# Mutating a minibinder against a MerR family protein

The target is a MerR family DNA-binding protein from Actinomycetota, and the sequence used here may represent one domain of it. The binding site lies mostly in its N-terminal helices and loops, where basic side chains sit among aromatic and small polar ones.

Target sequence: MRIGDLAAHAGVTAKTVRYYESIGLMEEAPRHANGYRDYGDDALAQLRFIRDSQAAGLSLAETGEILAMKRAGESTCQHTRALLERRLEDIERQIDSLLAAKAELLAMHARAETLDPVACTDPARCQVIEAGRADHHGAHVHGSGPALLGSTIPMRVGA

Starting minibinder, 66 residues: GDRDRRLARLMRMMQRFRRQFPNNRNGAITFLERFFPDDDDDDDDDDDDDDDELFFALMDAIDRYF

Modelled complex:
Amino acid sequence: MRIGDLAAHAGVTAKTVRYYESIGLMEEAPRHANGYRDYGDDALAQLRFIRDSQAAGLSLAETGEILAMKRAGESTCQHTRALLERRLEDIERQIDSLLAAKAELLAMHARAETLDPVACTDPARCQVIEAGRADHHGAHVHGSGPALLGSTIPMRVGA
Amino acid sequence: GDRDRRLARLMRMMQRFRRQFPNNRNGAITFLERFFPDDDDDDDDDDDDDDDELFFALMDAIDRYF
Repeated sequence: MRIGDLAAHAGVTAKTVRYYESIGLMEEAPRHANGYRDYGDDALAQLRFIRDSQAAGLSLAETGEILAMKRAGESTCQHTRALLERRLEDIERQIDSLLAAKAELLAMHARAETLDPVACTDPARCQVIEAGRADHHGAHVHGSGPALLGSTIPMRVGA
Repeated sequence: GDRDRRLARLMRMMQRFRRQFPNNRNGAITFLERFFPDDDDDDDDDDDDDDDELFFALMDAIDRYF
């Protein structure tokens, strides 16, 4: 099949397929007799796997490792399953961190409802945020805070 | 130029998308694809243009930041 048909079957565009080829994630298909590239069922399976891996939050590097094993004729089922299980555990940890961050925001919101308006007159400081911060940031910002900073980090490995 | 204005607009839209959907990499890719439509269903992979360079840079950004 041509690149446009391949892309459509996987729910992406031809530009996305060319991107994956440009970074070595997909191998270029052999040329047809009429000069255009002819993609087979293996290419479609690879493209669907890349899309599913992206949905699961695997990095392009992790995805490429599995695909390279498949191209070498290696069995990948146990390796892929183990990567996905590790990723699920990571997602669960991120959920816990987000729930902790939500609880902190709710506490700050509740405190803001009870603060004396006179206490909020310092133009350089926010007493609502500083009161919550003092309990968590007494030692170091990067090492002891809730995962609010972590929620801006991509879920992909290596980032 | 027109390319610079398009890049700036796309960057602002991608930043807005990331702010709303910070953990949705495939959603960001699908959103980006809407601004780079395919011309033909049987496109030849030799059909290279200026949009590929811009699209690839934005795809790299999605992988890096999402």

All structures and outcomes here are computed, so the effects on binding, however plausible, remain predictions. Every mutation is in the binder. Each mutant is made from and compared with the current lead, the best design so far, which is initially the starting minibinder.

## 1. p.Asp38Met

The p.Asp38Met mutant scores level with the current lead and is not kept. Binder Asp38, in a loop, packs against target Thr13 and Ala14 and hydrogen-bonds to the Ala14 backbone. Methionine retains only the Thr13 contact, and the salt bridge from binder Asp46 to target Arg31 also disappears. These interactions appear dispensable here.

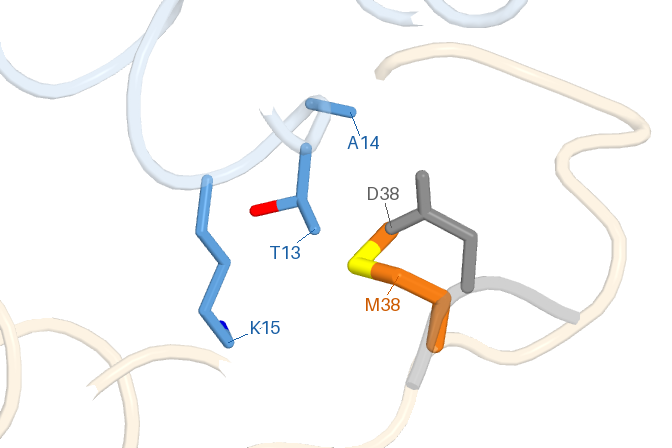
The p.Asp38Met site, with the old side chain in gray, the new one in orange, and target Thr13, Ala14 and Lys15 in blue. Only one of the repeated predictions is pictured each time, with dashes for its possible hydrogen bonds; only those that persist from model to model count as bonds in the text.

## 2. p.Glu33Tyr and p.Asp42Tyr

Together, p.Glu33Tyr and p.Asp42Tyr give a poorer predicted binder. Glu33, in binder helix 2, hydrogen-bonds to target Thr16 and to both the backbone and side chain of Thr13. Tyrosine still packs there but keeps only the bond to Thr16. In binder helix 3, Tyr42 merely grazes target Arg2 and Tyr36, where aspartate had no stable contact. The binder shifts, and its Asn26 loses a hydrogen bond to the target Arg51 backbone. Losing the carboxylate at 33 is a plausible cause, although the two mutations are not separated.

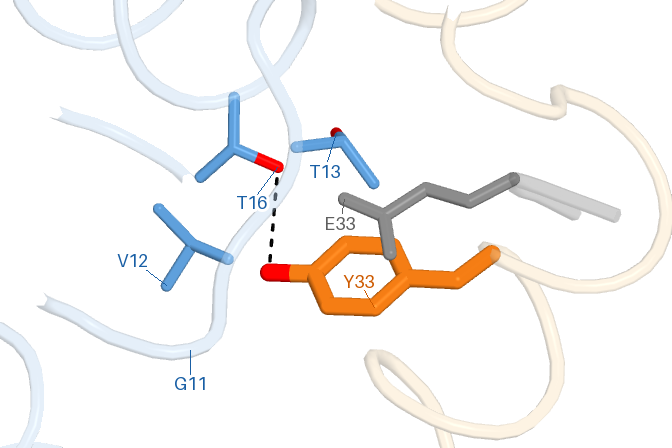
The p.Glu33Tyr mutation beside target Val12, Thr13 and Thr16.

## 3. p.Asp41Tyr

With p.Asp41Tyr, predicted binding is essentially unchanged, and the current lead stays. Neither side chain at this helix 3 position makes lasting contact with the target, which probably explains the indifference. Elsewhere, binder Arg25 gains a hydrogen bond to the target Gly57 backbone and binder Asp44 settles against target Tyr36, while binder Asp46 loses its salt bridge.

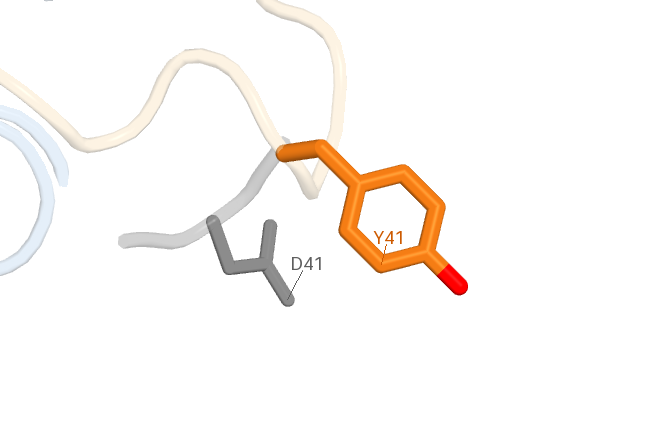
The p.Asp41Tyr site, with the old binder laid onto the new pose and no target residue near enough to draw.

## 4. p.Asp44Arg

The p.Asp44Arg mutant scores above the current lead and replaces it. Asp44, in binder helix 3, only brushes target Arg18 and Tyr36. Arginine hydrogen-bonds to the backbone of target Asn34 and packs against Gly35 and Tyr36. Its length and hydrogen-bond donors likely suit this loop better than a short carboxylate does. Binder Arg25 also gains a bond to the target Gly57 backbone, while binder Asp45 stops packing against target Arg37.

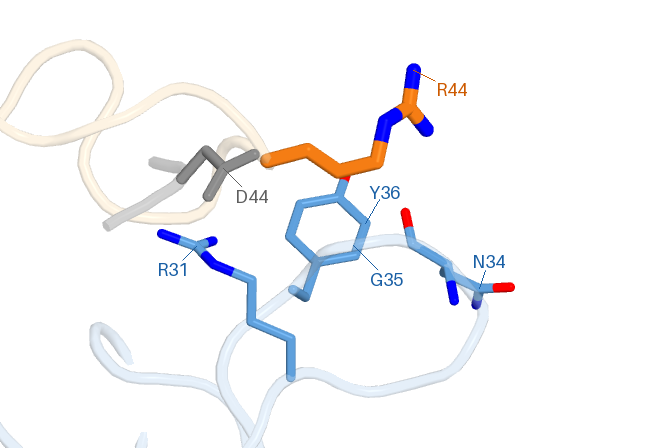
The p.Asp44Arg mutation near target Asn34, Gly35 and Tyr36, with the old binder laid onto the new pose.

## 5. p.Phe55Tyr

The p.Phe55Tyr mutant is a poorer predicted binder and is set aside. Phe55, in binder helix 4, rests on target Lys15 and Thr16. Tyrosine keeps the Lys15 contact but trades packing on Thr16 for a hydrogen bond. Binder Asn26 stops packing against target Arg51, though new contacts form elsewhere. A hydroxyl must shed water to enter an interface, and its new bond may not repay that cost.

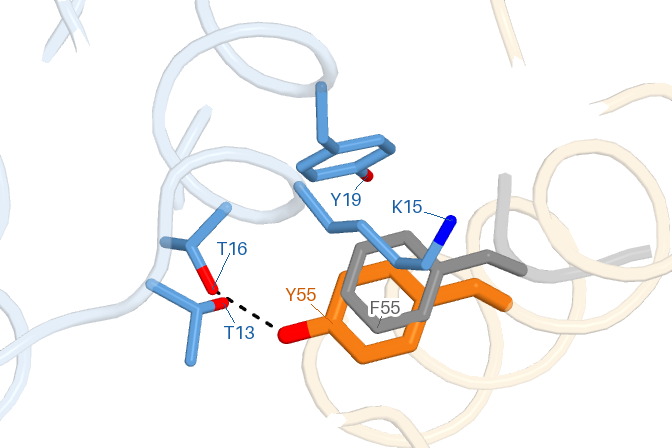
The p.Phe55Tyr mutation among target Thr13, Lys15, Thr16 and Tyr19.

## 6. p.Arg25Lys and p.Asp45Gly

Combining p.Arg25Lys with p.Asp45Gly yields a better predicted binder, which becomes the current lead. Arg25, in binder helix 2, hydrogen-bonds to the backbone of target Gly57 and Leu58. Lysine keeps the Leu58 bond and adds packing against target Gln54. Binder loop position 45 only skims target Arg31 with either residue. Binder Asp38 and Asp63 gain contacts with target Lys15 and Ser59, respectively, while binder Arg44 loses its bond to target Asn34. The slimmer lysine may fit better, but this mutant alone cannot assign the credit.

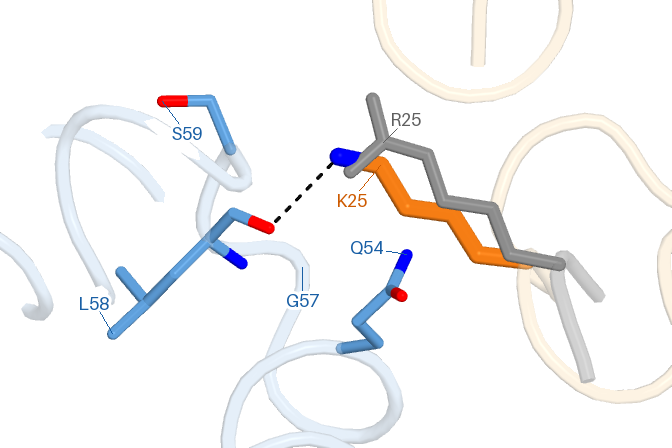
The p.Arg25Lys mutation beside target Gln54, Gly57, Leu58 and Ser59.

## 7. p.Asn26Leu and p.Asp60Ala

The mutant carrying p.Asn26Leu and p.Asp60Ala scores below the current lead. Asn26, in binder helix 2, hydrogen-bonds to target Arg51, whereas leucine can only pack against Arg51 and Ala55. Asp60, in binder helix 4, hydrogen-bonds to and packs against target Tyr19, which alanine scarcely reaches. Binder Glu33 also loses its bonds to target Thr13. Either mutation could be responsible, and gains elsewhere, including a salt bridge from binder Asp49 to target Lys15, do not appear to compensate.

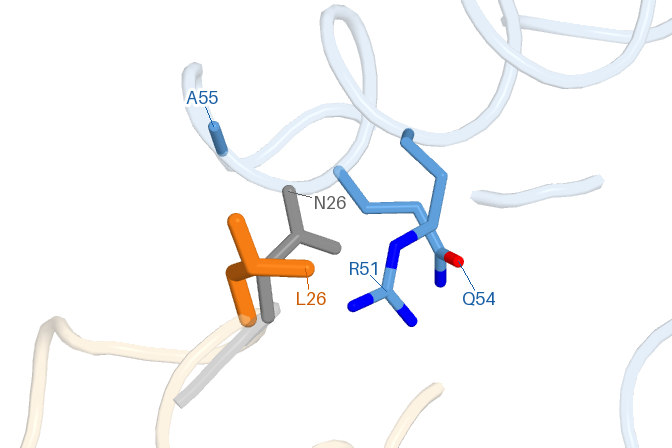
The p.Asn26Leu mutation next to target Arg51, Gln54 and Ala55.

## 8. p.Tyr65Leu

The p.Tyr65Leu mutant scores above the current lead and is carried forward. Tyr65, in binder helix 4, packs against Ile153 and Pro154 near the target's C-terminus, while leucine makes no persistent target contact. The contacts do not explain the gain. Leucine favors helices and might help the binder's own fold, but that is conjecture.

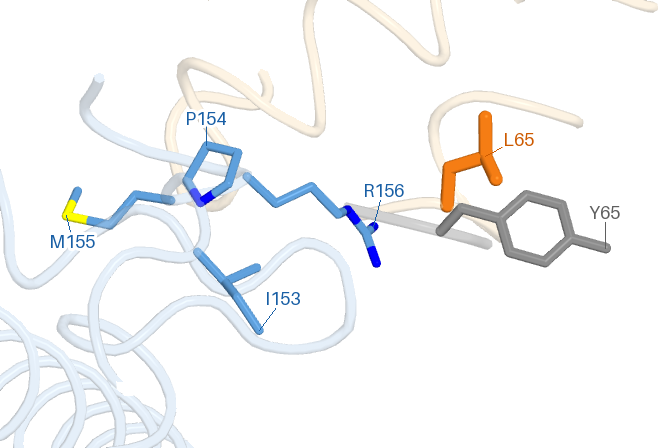
The p.Tyr65Leu mutation with target Ile153, Pro154, Met155 and Arg156.

## 9. p.Asp51Arg

Reversing a charge with p.Asp51Arg leaves predicted binding about the same, and the mutation is not kept. Asp51, in binder helix 4, lies at the fringe of target Lys15, and arginine finds no stable partner. Charge presumably matters little at so peripheral a position.

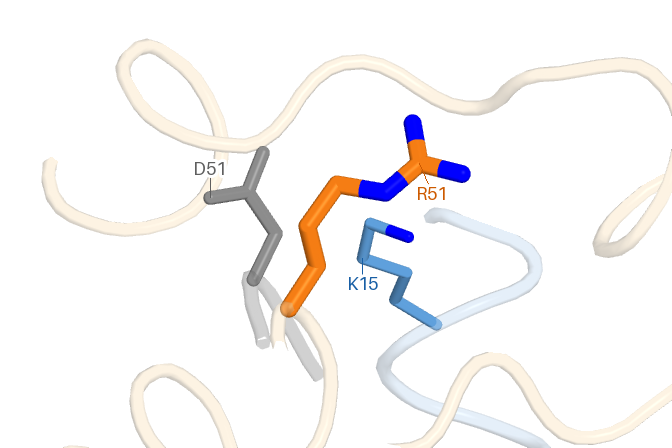
The p.Asp51Arg mutation near target Lys15.

## 10. p.Asp38His

The p.Asp38His mutant roughly ties with the current lead, which is retained. Binder Asp38 now hydrogen-bonds to the backbone of both target Ala14 and Lys15, besides packing against Thr13 and Ala14. Histidine holds none of these contacts. A carboxylate is well suited to backbone amides, yet its bonds here seem to add little.

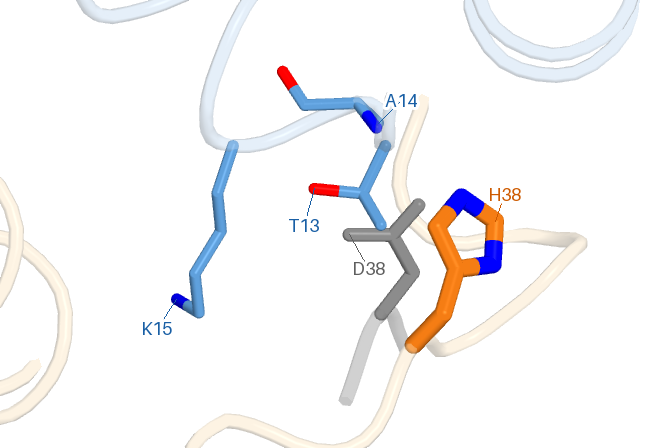
The p.Asp38His mutation beside target Thr13, Ala14 and Lys15.

## 11. p.Asp38Tyr

The p.Asp38Tyr mutant is neither a better nor a poorer predicted binder, so the current lead stands. Like methionine, tyrosine packs only against target Thr13 and gives up the backbone bonds. Binder Asp42 also loses a salt bridge to target Arg18. With methionine, histidine and tyrosine all tolerated, this loop position looks permissive.

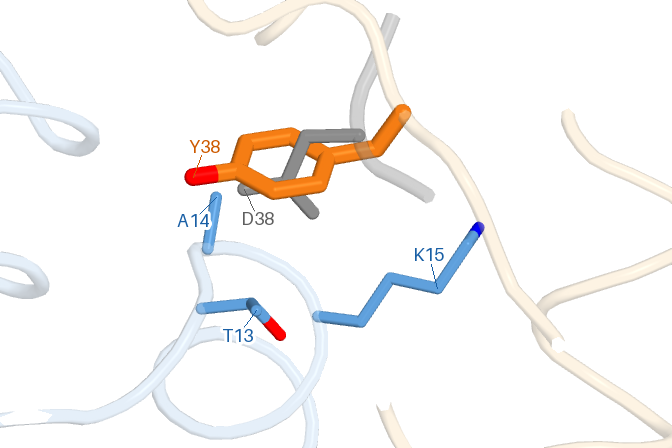
The p.Asp38Tyr mutation beside target Thr13, Ala14 and Lys15.

## 12. p.Asn23Asp and p.Asp60Gln

Pairing p.Asn23Asp with p.Asp60Gln produces a mutant that scores below the current lead. Asn23, in a binder loop, hydrogen-bonds to target Arg87 and Gln94 and packs against Ile91. Aspartate, similar in shape but lacking the amide donor, loses all of this despite the nearby arginine. Binder Gln60 still packs against target Tyr19 but no longer hydrogen-bonds to it. Both mutants that replace Asp60 fare worse, though each carries a second mutation that could be the cause.

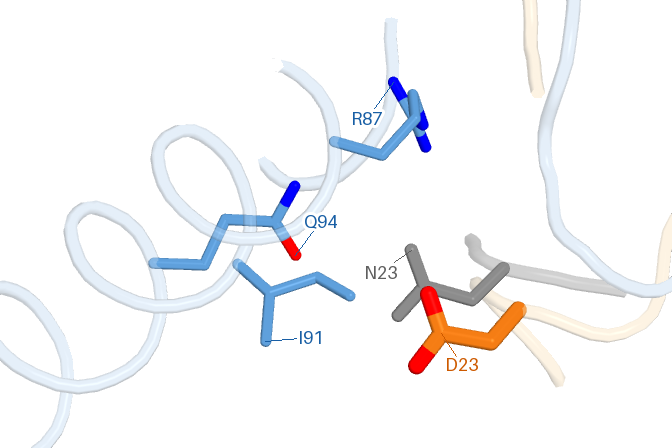
The p.Asn23Asp mutation with target Arg87, Ile91 and Gln94.

## 13. p.Asn26Gln

The p.Asn26Gln mutant scores on a par with the current lead and is not adopted. Binder Asn26 hydrogen-bonds to the target Arg51 backbone and packs against Arg51 and Gln54. The longer glutamine drops that bond and packs against Arg51 and Ala55, while binder Ile29 takes up contact with target Gln54. The bond thus seems replaceable, and its loss may not explain the result with p.Asn26Leu and p.Asp60Ala.

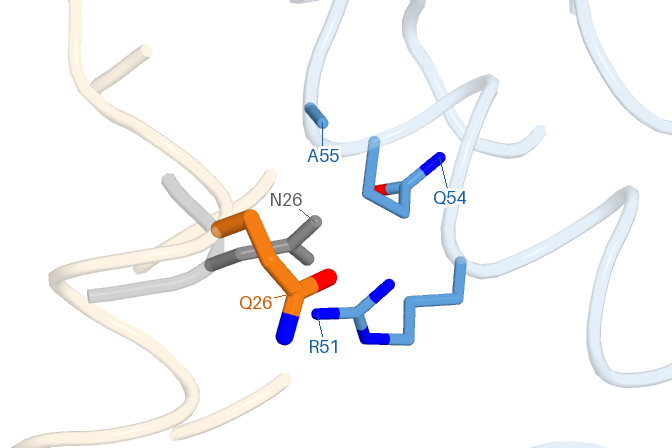
The p.Asn26Gln mutation next to target Arg51, Gln54 and Ala55.

## 14. p.Gly45Asp

Restoring aspartate through p.Gly45Asp makes no clear difference to predicted binding, so glycine stays. In the current lead, the binder Gly45 backbone hydrogen-bonds to target Arg37, whereas aspartate only grazes Arg31 and Arg37. Because this reversal is neutral, the gain in mutant 6 probably comes mainly from p.Arg25Lys.

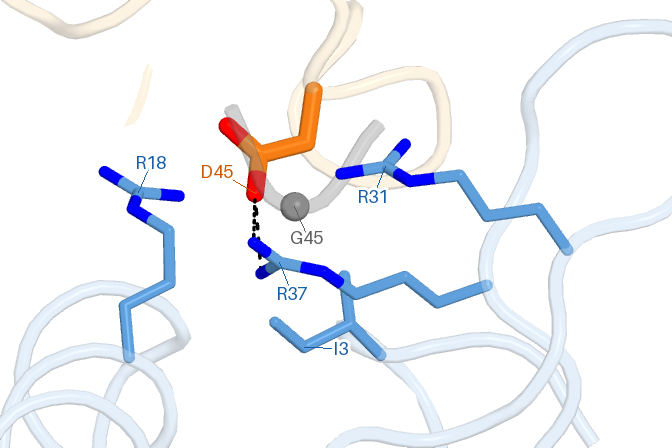
The p.Gly45Asp mutation with target Arg18, Arg31 and Arg37.

## 15. p.Glu33Leu and p.Asp46Asn

With p.Glu33Leu and p.Asp46Asn, the design is a far poorer predicted binder. Binder Leu33 packs against target Thr13 but cannot make glutamate's hydrogen bonds to Thr13 and Thr16. In the binder loop, Asn46 loses both aspartate's salt bridge to target Arg31 and its backbone bond to Arg18. Contacts made by binder Lys25, Asn26 and Asp38 also lapse. Since mutants 1 and 3 lose the Arg31 bridge without evident harm, Glu33 is the likelier source of the drop, although it is never mutated alone.

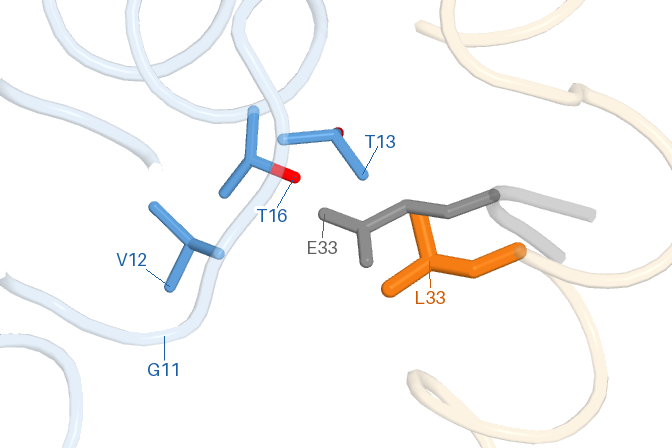
The p.Glu33Leu mutation beside target Val12, Thr13 and Thr16.

## 16. p.Asp52Tyr

The p.Asp52Tyr mutant scores about even with the current lead and is not kept. Asp52, in binder helix 4, forms salt bridges with target Lys15 and Arg18, and tyrosine packs against the same residues. Binder Asp42 loses its bridge to Arg18, while the binder Pro37 backbone gains a bond to Lys15. An aromatic ring can lie along long basic side chains, which may offset the lost charge pairing.

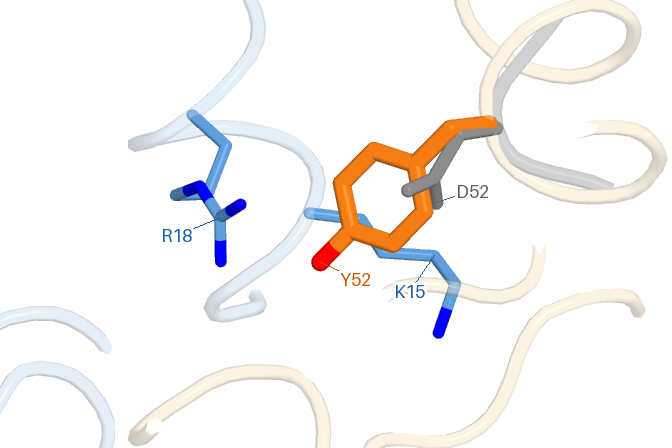
The p.Asp52Tyr mutation against target Lys15 and Arg18.

## 17. p.Lys25Gln

The p.Lys25Gln mutant scores far below the current lead. Binder Lys25 packs against and hydrogen-bonds to target Gln54, and also bonds to the Leu58 backbone. Glutamine keeps a bond to Gln54 but otherwise turns to target Ser59 and the Leu60 backbone. Despite some new contacts elsewhere, binder Asn23 loses its bonds to target Arg87 and Gln94, and binder Asn26 its bond to the target Arg51 backbone. Lysine and arginine both reach Leu58, suggesting that a long, positive side chain holds this part of the binder in place.

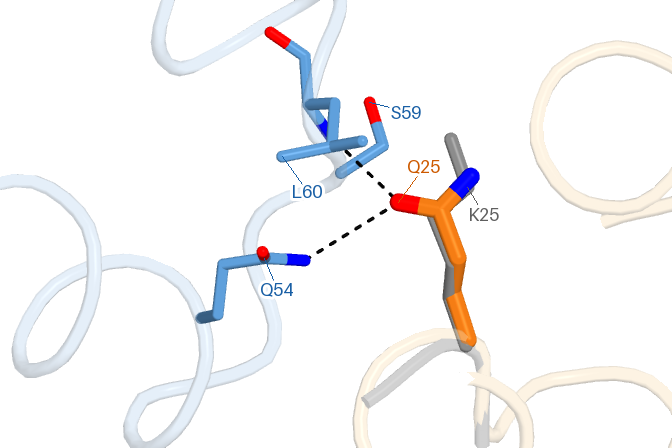
The p.Lys25Gln mutation near target Gln54, Ser59 and Leu60, with the old binder laid onto the new pose.

## The final design and what the target favors

The best design overall carries p.Arg25Lys, p.Asp44Arg, p.Asp45Gly and p.Tyr65Leu. It is a far better predicted binder than the starting design, and its interface is modelled with confidence.

Final sequence: GDRDRRLARLMRMMQRFRRQFPNNKNGAITFLERFFPDDDDDDRGDDDDDDDELFFALMDAIDRLF

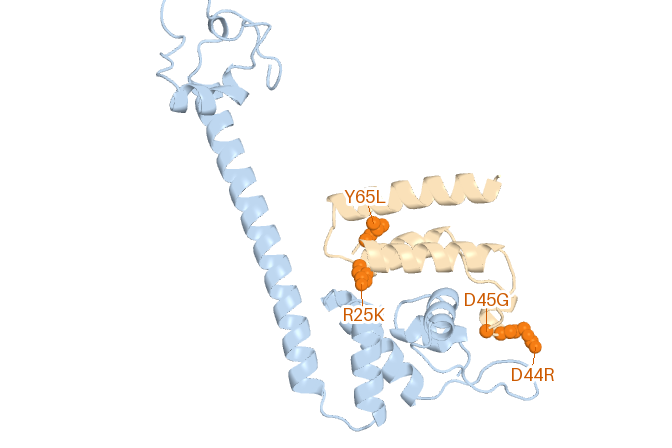
The final complex, with the target in pale blue, the binder in pale orange, and side chains that differ from the start as orange spheres.

The predictions favor lysine at binder position 25, reaching target Gln54 and the Leu58 backbone, and arginine at 44, lying against target Tyr36. They prefer phenylalanine at 55, over target Lys15 and Thr16, and, for reasons the contacts leave open, leucine at 65. Binder Phe56 and Met59 pack around target Tyr19, and binder Asp63 against target Ser59 and Leu60, but these positions are untested.

Double mutants suggest, less firmly, keeping a carboxylate at binder position 33 for target Thr13 and Thr16, another at 60 for target Tyr19, and an amide at 23 for target Arg87 and Gln94. Binder positions 38, 41, 45, 51 and 52 tolerate the substitutions tried, and 26 accepts either amide, so the basic target surface does not seem to need every aspartate.

The predictions argue against glutamine at binder position 25, a ring hydroxyl at 55 and, more tentatively, side chains at 23, 33 or 60 that give up the hydrogen bonds made there.